# Designing a minibinder for a Pseudomonas DUF2599 protein

The starting design was a helical minibinder of 78 residues, modelled with its first and third helices against a DUF2599 domain-containing protein from Pseudomonas. All structures and binding outcomes described here were computed, and no affinity was measured in an experiment.

Target sequence: MGIGKAILFCSALVFVSANASSDDQPQANAAATPRFDFVTPACDRYFLSAIWRFDTGPKLWSLSLVPTPCTRSLRGQRTSTGLAIDEVIRDQSGNVHWLEGNNTRGMRDQIICHLDKLTTKDTWNVEPGRPDVGYEETVKRDCNP

Starting binder sequence: SEDEEELRENIEKGMALVKEAMAQPVATDEDRKKLRKMLRELRKLLKKPNDKELFKAIMRRFRPVLERVEARAAAAAA

The two are predicted to dock like this:
């Protein structure tokens, strides 16, 4: 009974599930994904943490991502950027705030924008409640459309 | 279409979230009644998953119930 291993992941609003699994297992998603999709992971894990918080500034729920050093090195590597986003979607897209926003495309653009343009920020904050305006407009708005 | 497929997947994830909340021992009968209503509304939308704004409205309306159940579950686990 390895129930205690998963506690480090927050009991986020959405989880009674595998998101509560160990933070030592970022590679498990790579092993569970069929490799016939032809992409070898560039990183063992892409994010050190992903925490939901209410941001009183814009009055929006925000997913605060802390990228690994490996993820910060991926700027301009489109295939590897997709894998980082796949990790976030796998772990977070069942969360009530993600679902209420219903804006996975906008979330992708905000994450890519941080990776491309705000790479060195300690925390990449992305909000499902922002409008889905496409990548170019997201960048024009400094990743905060 | 791609947008309909994405919405279908999100509705299914919302339904899973509701079912997990309903299964919590700490959920009250009042909570479960509201969550069953949410589940009925999501099932209806799943038949024709073409109304993104209705989905968002359903999630927004019932989010407080989901948050309340999960807060009780977290408190009970502590």
């Amino acid at each position: 009974m390895g129930i205690g291993k998963a506690i480090l992941f927050c009991s986020a609003l959405v989880f009674v599930s595998a998101n509560a699994s160990s933070d030592d297992q970022p590679q498990a998603n790579a092993a569970a994904t069929p490799r016939f999709d032809f992409v070898t992971p560039a990183c063992d894990r892409y994010f050190l943490s992903a925490i939901w918080r209410f941001d009183t500034g814009p009055k929006l729920w925000s997913l605060s991502l802390v990228p690994t050093p490996c993820t910060r090195s991926l700027r301009g590597q489109r295939t590897s950027t997709g894998l980082a986003i796949d990790e976030v979607i796998r772990d977070q897209s069942g969360n009530v705030h993600w679902l209420e926003g219903n804006n996975t495309r906008g979330m992708r653009d905000q994450i890519i924008c941080h990776l491309d343009k705000l790479t060195t920020k300690d925390t990449w904050n992305v909000e499902p409640g922002r409008p889905d305006v496409g990548y170019e407009e997201t960048v024009k708005r400094d990743c905060n459309p | 279409s791609e947008d309909e497929e994405e919405l279908r997947e999100n509705i299914e994830k919302g339904m899973a979230l509701v079912k997990e909340a309903m299964a919590q021992p700490v959920a009250t009968d009042e909570d479960r009644k509201k969550l069953r209503k949410m589940l009925r509304e999501l099932r209806k939308l799943l038949k024709k998953p073409n109304d993104k704004e209705l989905f968002k409205a359903i999630m927004r309306r019932f989010r407080p119930v989901l948050e309340r159940v999960e807060a009780r579950a977290a408190a009970a686990a502590a």

The binder lay along the target's stretch from S93 to R105, a mix of short helical segments and loops. On binder helix 1, D3 formed a salt bridge with target R105, and E6, N10 and K13 made hydrogen bonds to target T104, N102 and S93, respectively. N10 and K13 also rested against target L99, while L17 covered target V96.

On binder helix 3, K52, F55 and K56 gathered around target N102, with K52 hydrogen bonding to its backbone. F55 and M59 leaned on target L99, and M59, R60 and R63 lay against target E100. R63 also paired with the charge of E100 and reached target V96.

Each mutant was made from the incumbent, meaning the best design up to that point, and was compared with it.

Mutant 1. The swap L7F made predicted binding much weaker. L7, on helix 1, had only grazed target N102, and with phenylalanine in its place the binder could not be positioned with confidence. A rigid aromatic ring may have been too bulky beside the polar loop, or may have disturbed the binder's own packing, but there was no reliable pose to distinguish the two. The starting design remained the incumbent.

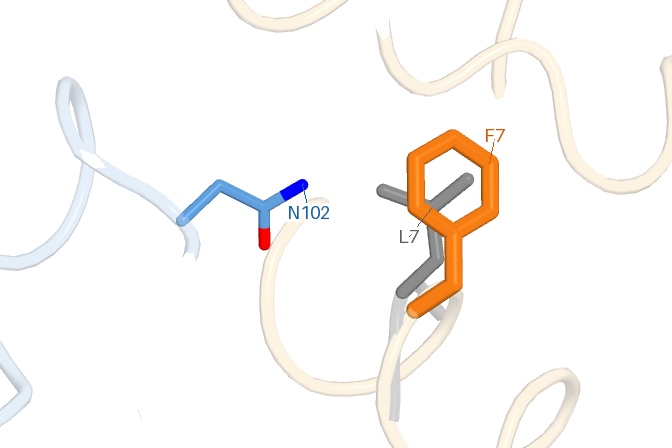
L7F near target N102, with the old side chain in gray, the new one in orange and target residues in blue. Throughout, dashed lines are the polar contacts of just the one model drawn; the discussion ignores those that don't recur across predictions.

Mutant 2. G14A and E70D together increased predicted affinity. Position 14, on helix 1, brushed target L99 both before and after, and position 70, on helix 3, had no lasting target contact with either acid. Elsewhere, binder R60 traded its packing against target E100 for a salt bridge, while K56 came off target N102 and M59 off target L99. Alanine generally steadies a helix better than glycine, which could explain the gain, although neither swap was tested alone here. Both were carried forward in the new incumbent.

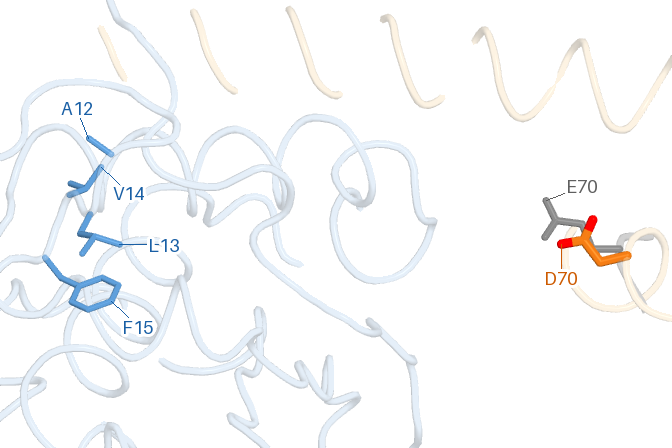
E70D on the binder, with target residues A12, L13, V14 and F15.

Mutant 3. With A14V and M59F, the binder was expected to be weaker. Both larger side chains found more to touch: V14 settled against target L99, and F59 added target V96 to the E100 contact that methionine had made. Binder E6 and L7 also came against target N102. However, binder L17 and R63 lost their hold on V96, and the salt bridge from R60 to E100 disappeared. Extra bulk in the middle of the interface may have displaced its neighbours, though the cost could not be assigned to either swap. Neither was kept.

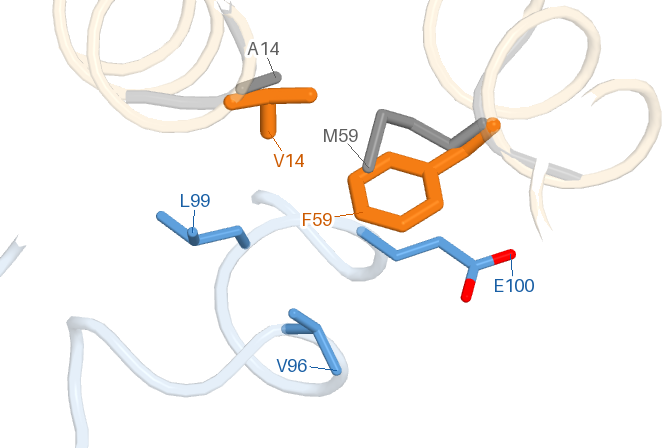
M59F and A14V with target V96, L99 and E100, the old binder laid onto the new pose.

Mutant 4. L7M was expected to hurt considerably. Methionine skimmed target N102 just as leucine had, but the binder shifted on the target. Binder E6 lost its hydrogen bond to the backbone of target T104, and F55 pulled away from target L99. Since a flexible hydrophobic chain had now fared as poorly as a ring, the particular shape of leucine seemed to matter, perhaps for holding the helices in register. L7 was retained.

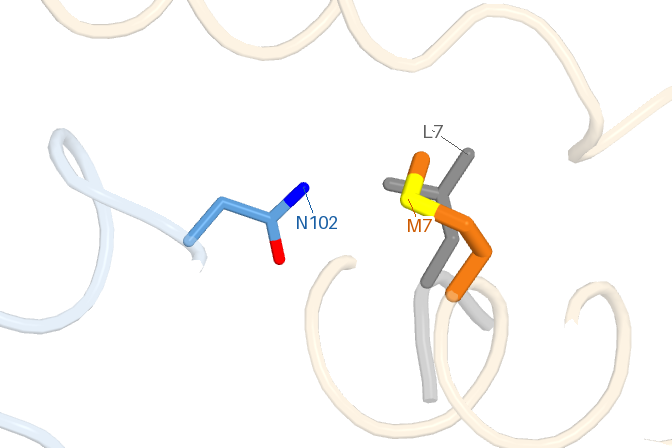
L7M beside target N102, with the old binder superimposed on the new pose.

Mutant 5. Combining L7R with L17F made the modelled interaction far weaker. In the incumbent, L7 had lain at the edge of target N102 and L17 had sat on target V96, whereas the mutant had no dependable placement at all. One swap put a charge in place of a hydrophobic side chain, and the other enlarged a residue already in contact with the target. Either could have been responsible, and both were discarded.

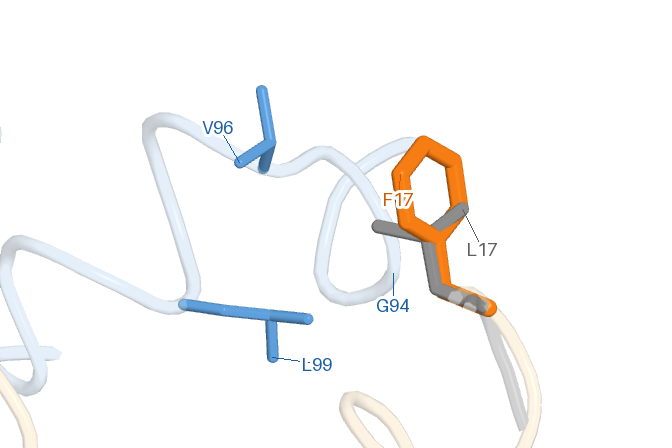
L17F with target G94, V96 and L99, the mutant laid onto the earlier design's pose.

Mutant 6. The pair A16K and D31Q gave stronger predicted binding. Neither position 16 on helix 1 nor position 31 on helix 2 was in steady contact with the target, before or after. The only contact change was the loss of the salt bridge between binder R60 and target E100, so the interface did not explain the gain. The swaps made the binder's net charge more positive, which might have acted indirectly. This mutant became the incumbent, with both swaps.

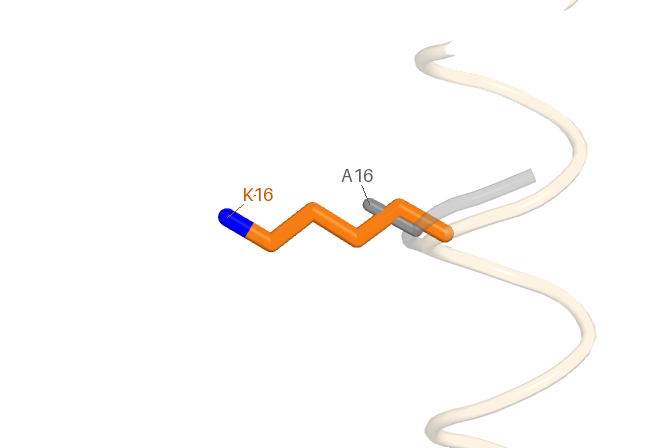
A16K on the binder, with no target residue close enough to be drawn.

Mutant 7. Predicted affinity decreased sharply when E6N was combined with R60N. Binder E6 had been hydrogen bonding to the backbone of target N103 and T104 and to the T104 side chain, while R60 had only just reached target E100. The mutant yielded no trustworthy pose. Asparagine is shorter than glutamate and lacks its charge, so losing the E6 bonds was the likelier cause, though this pair alone could not establish that. The incumbent stood.

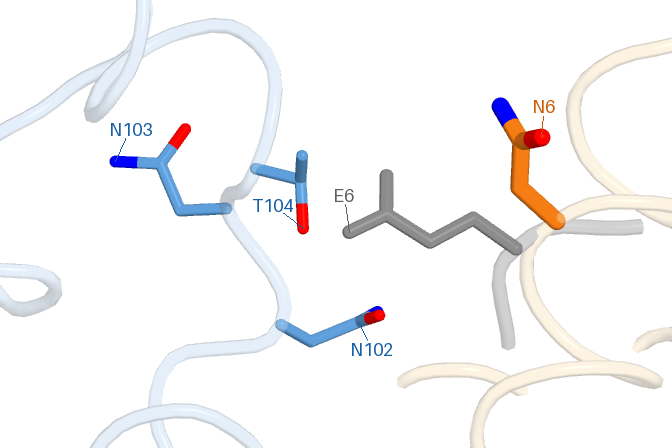
E6N shown with target N102, N103 and T104.

Mutant 8. I11A was expected to help. This helix 1 position made no persistent contact with the target as either isoleucine or alanine, and no contacts changed elsewhere, so they offered no explanation. Alanine favors a helix more than the beta-branched isoleucine does, and the benefit may have arisen within the binder itself. The swap joined the earlier four in the new incumbent.

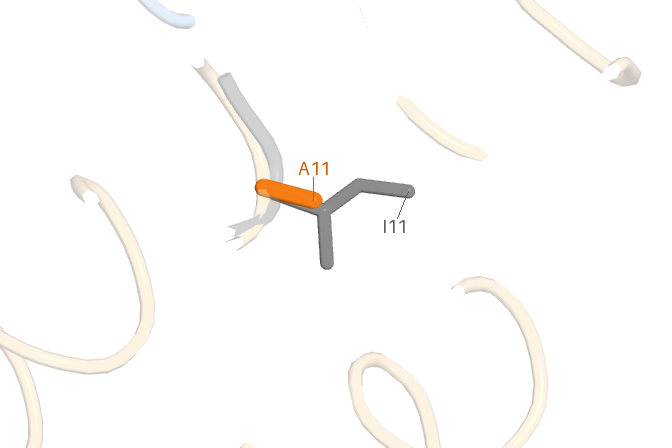
I11A on the binder, with no target residue near enough to show.

Mutant 9. E6N on its own produced what was expected to be a much weaker binder. Glutamate had rested against target T104 and hydrogen bonded to its side chain and to the backbone of N103 and T104. Asparagine kept none of this, making only glancing contact with target N102, and the binder moved to a different pose. The reach and carboxylate of E6 appeared to fasten this end of helix 1, and their loss would have been enough to account for mutant 7. E6 stayed.

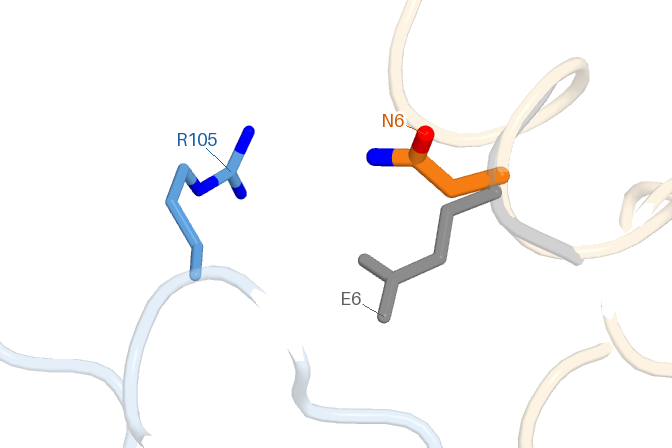
E6N with target R105, the old binder overlaid on the new pose.

Mutant 10. The modelled interaction got weaker with L66V. Leucine at this helix 3 position had lightly touched target V96, and the shorter valine no longer reached it with any consistency. That loss at the rim of the hydrophobic patch, or valine's poorer fit in a helix, may have been the cause. The swap was dropped.

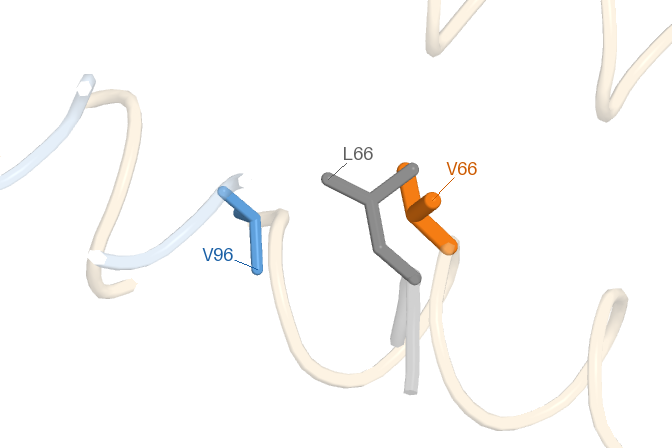
L66V next to target V96.

Mutant 11. F62V with D70E left predicted binding about the same. The second swap restored the starting residue at position 70. Neither of these helix 3 positions held a steady target contact in either form, though binder L66 now lay more fully against target V96. That closer approach brought no clear benefit, and the incumbent was unchanged.

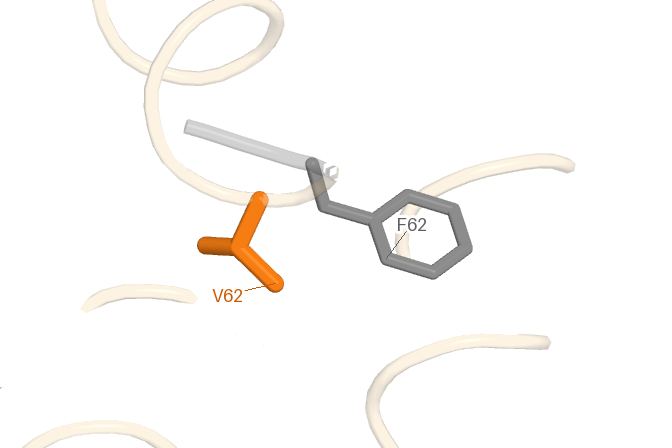
F62V on the binder, with no target residue within drawing distance.

Mutant 12. Tested alone, F62V again made little difference to predicted affinity. Position 62 stayed clear of the target, and binder L66 once more settled onto target V96, which tied that adjustment to F62V. The similar outcomes with and without D70E suggested that either acid served at position 70. By inference, G14A was the likelier source of the gain in mutant 2. F62V was not adopted.

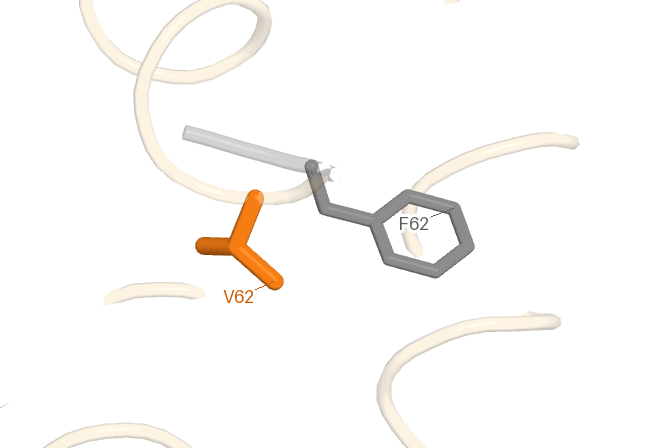
F62V with the old binder laid onto the new pose and no target residue close enough to appear.

Mutant 13. K48A was expected neither to help nor to hurt appreciably. The lysine sat in a binder loop without any regular target contact, and alanine made none either. Removing a positive charge at this spot evidently mattered little, and the incumbent kept K48.

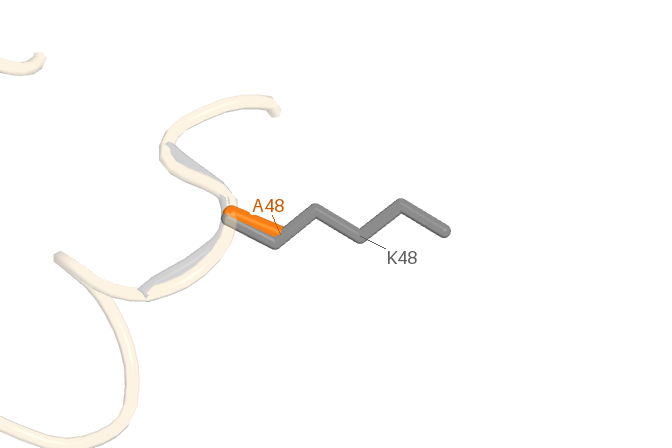
K48A, with the old binder superimposed on the new pose and no target residue near enough to be drawn.

Mutant 14. Predicted binding was far weaker for L17F alone. In the incumbent, binder L17 fitted against both V96 and L99 of the target, but with phenylalanine no convincing complex emerged. The patch apparently suited a branched aliphatic side chain better than a larger, flat ring. This swap could by itself have explained mutant 5, leaving the separate effect of L7R unknown. Leucine was kept.

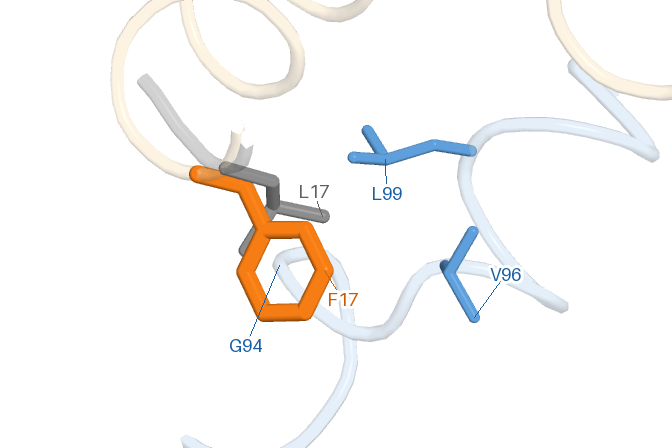
L17F with target G94, V96 and L99.

Mutant 15. K56V caused a large decrease in predicted affinity. The helix 3 lysine had brushed target E100 and G101, while valine brushed only E100. Other contacts were gained: binder K52 lay against target N102, R60 regained its salt bridge with E100, and R63 pressed against E100. These changes did not account for the result. A positive charge near E100 may have been useful, or valine may have unsettled the helix. The swap was rejected.

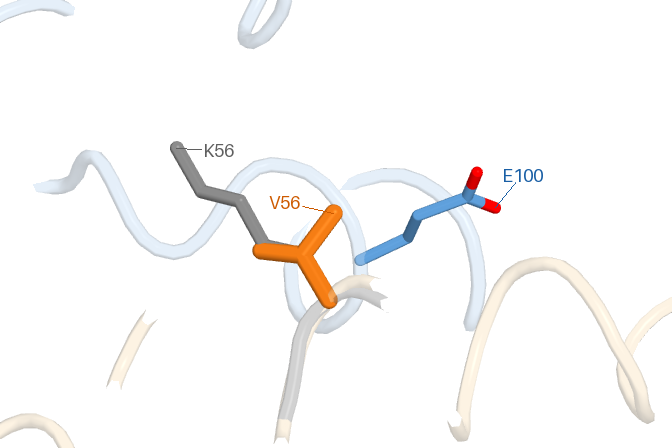
K56V near target E100, the old binder laid onto the new pose.

Mutant 16. With R60D and R63V together, the modelled interaction was essentially unchanged. Binder R63 had formed a salt bridge with target E100 and lain against V96 and H97, whereas valine kept only the V96 contact. At position 60, a slight touch on E100 gave way to an aspartate close to that like charge. Binder M59 regained contact with target L99, which may have offset the losses. Pairing these arginines with E100 seemed dispensable, but the mutant did not displace the incumbent.

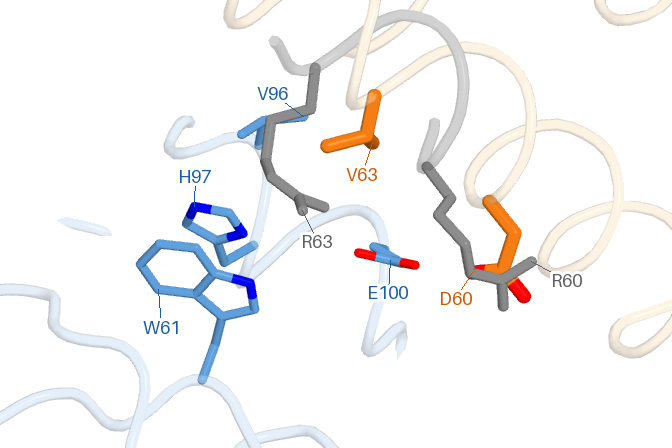
R63V and R60D with target W61, V96, H97 and E100.

Mutant 17. D3E plus F55W was expected to hurt badly. Binder E3 preserved the salt bridge that aspartate had made with target R105. W55 kept phenylalanine's packing on target L99 and N102, extended it to E100, and added hydrogen bonds to the backbone of L99 and E100. The contacts therefore gave no reason for the decline. The larger ring may have strained the fit, or the longer acid may have altered the geometry at R105, but the swaps were not separated. Neither was carried forward.

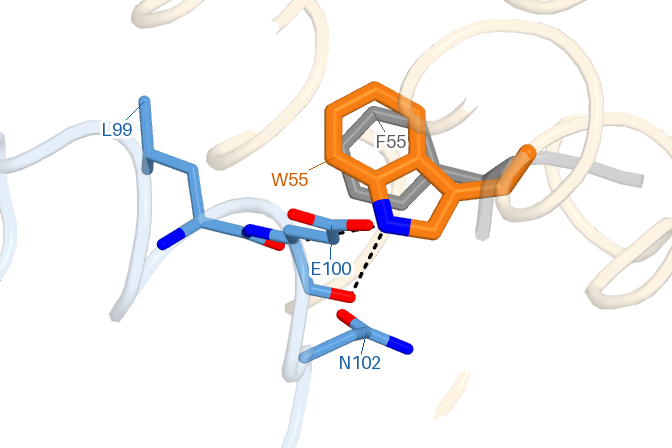
F55W with target L99, E100 and N102.

The best design overall was mutant 8, which carried I11A, G14A, A16K, D31Q and E70D. Its predicted binding was much stronger than that of the starting design, and its interface was modelled with confidence.

Final binder sequence: SEDEEELRENAEKAMKLVKEAMAQPVATDEQRKKLRKMLRELRKLLKKPNDKELFKAIMRRFRPVLERVDARAAAAAA

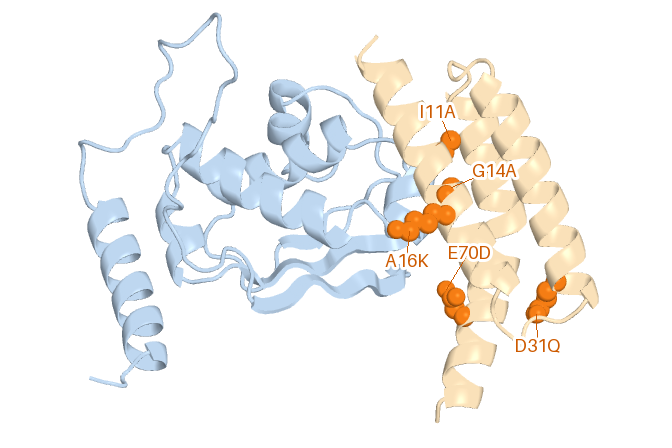
The whole final complex, with the target in pale blue, the binder in pale orange and side chains that differ from the start as orange spheres.

The predictions favored a binder that covered the target's hydrophobic V96 and L99 while bonding to the polar residues on either side. On helix 1, that meant a glutamate at position 6 for target N103 and T104, and a leucine at position 17 for V96 and L99. Supporting them were D3 opposite target R105, and N10 and K13, which bonded to target N102 and S93 while flanking L99. On helix 3, F55 lay over L99 and N102, M59 met E100, and R63 spanned V96, H97 and E100, although its salt bridge appeared optional. L7, K56 and L66 were also preferred over the replacements tried, despite touching the target only lightly.

The predicted gains came from positions with little or no target contact, including alanines at 11 and 14. The predictions argued against shortening E6, replacing L7, putting valine at 56 or 66, and enlarging the residues at the hydrophobic patch. Every mutant with a new or larger aromatic ring at the interface was predicted to bind more weakly, even when the ring made additional contacts.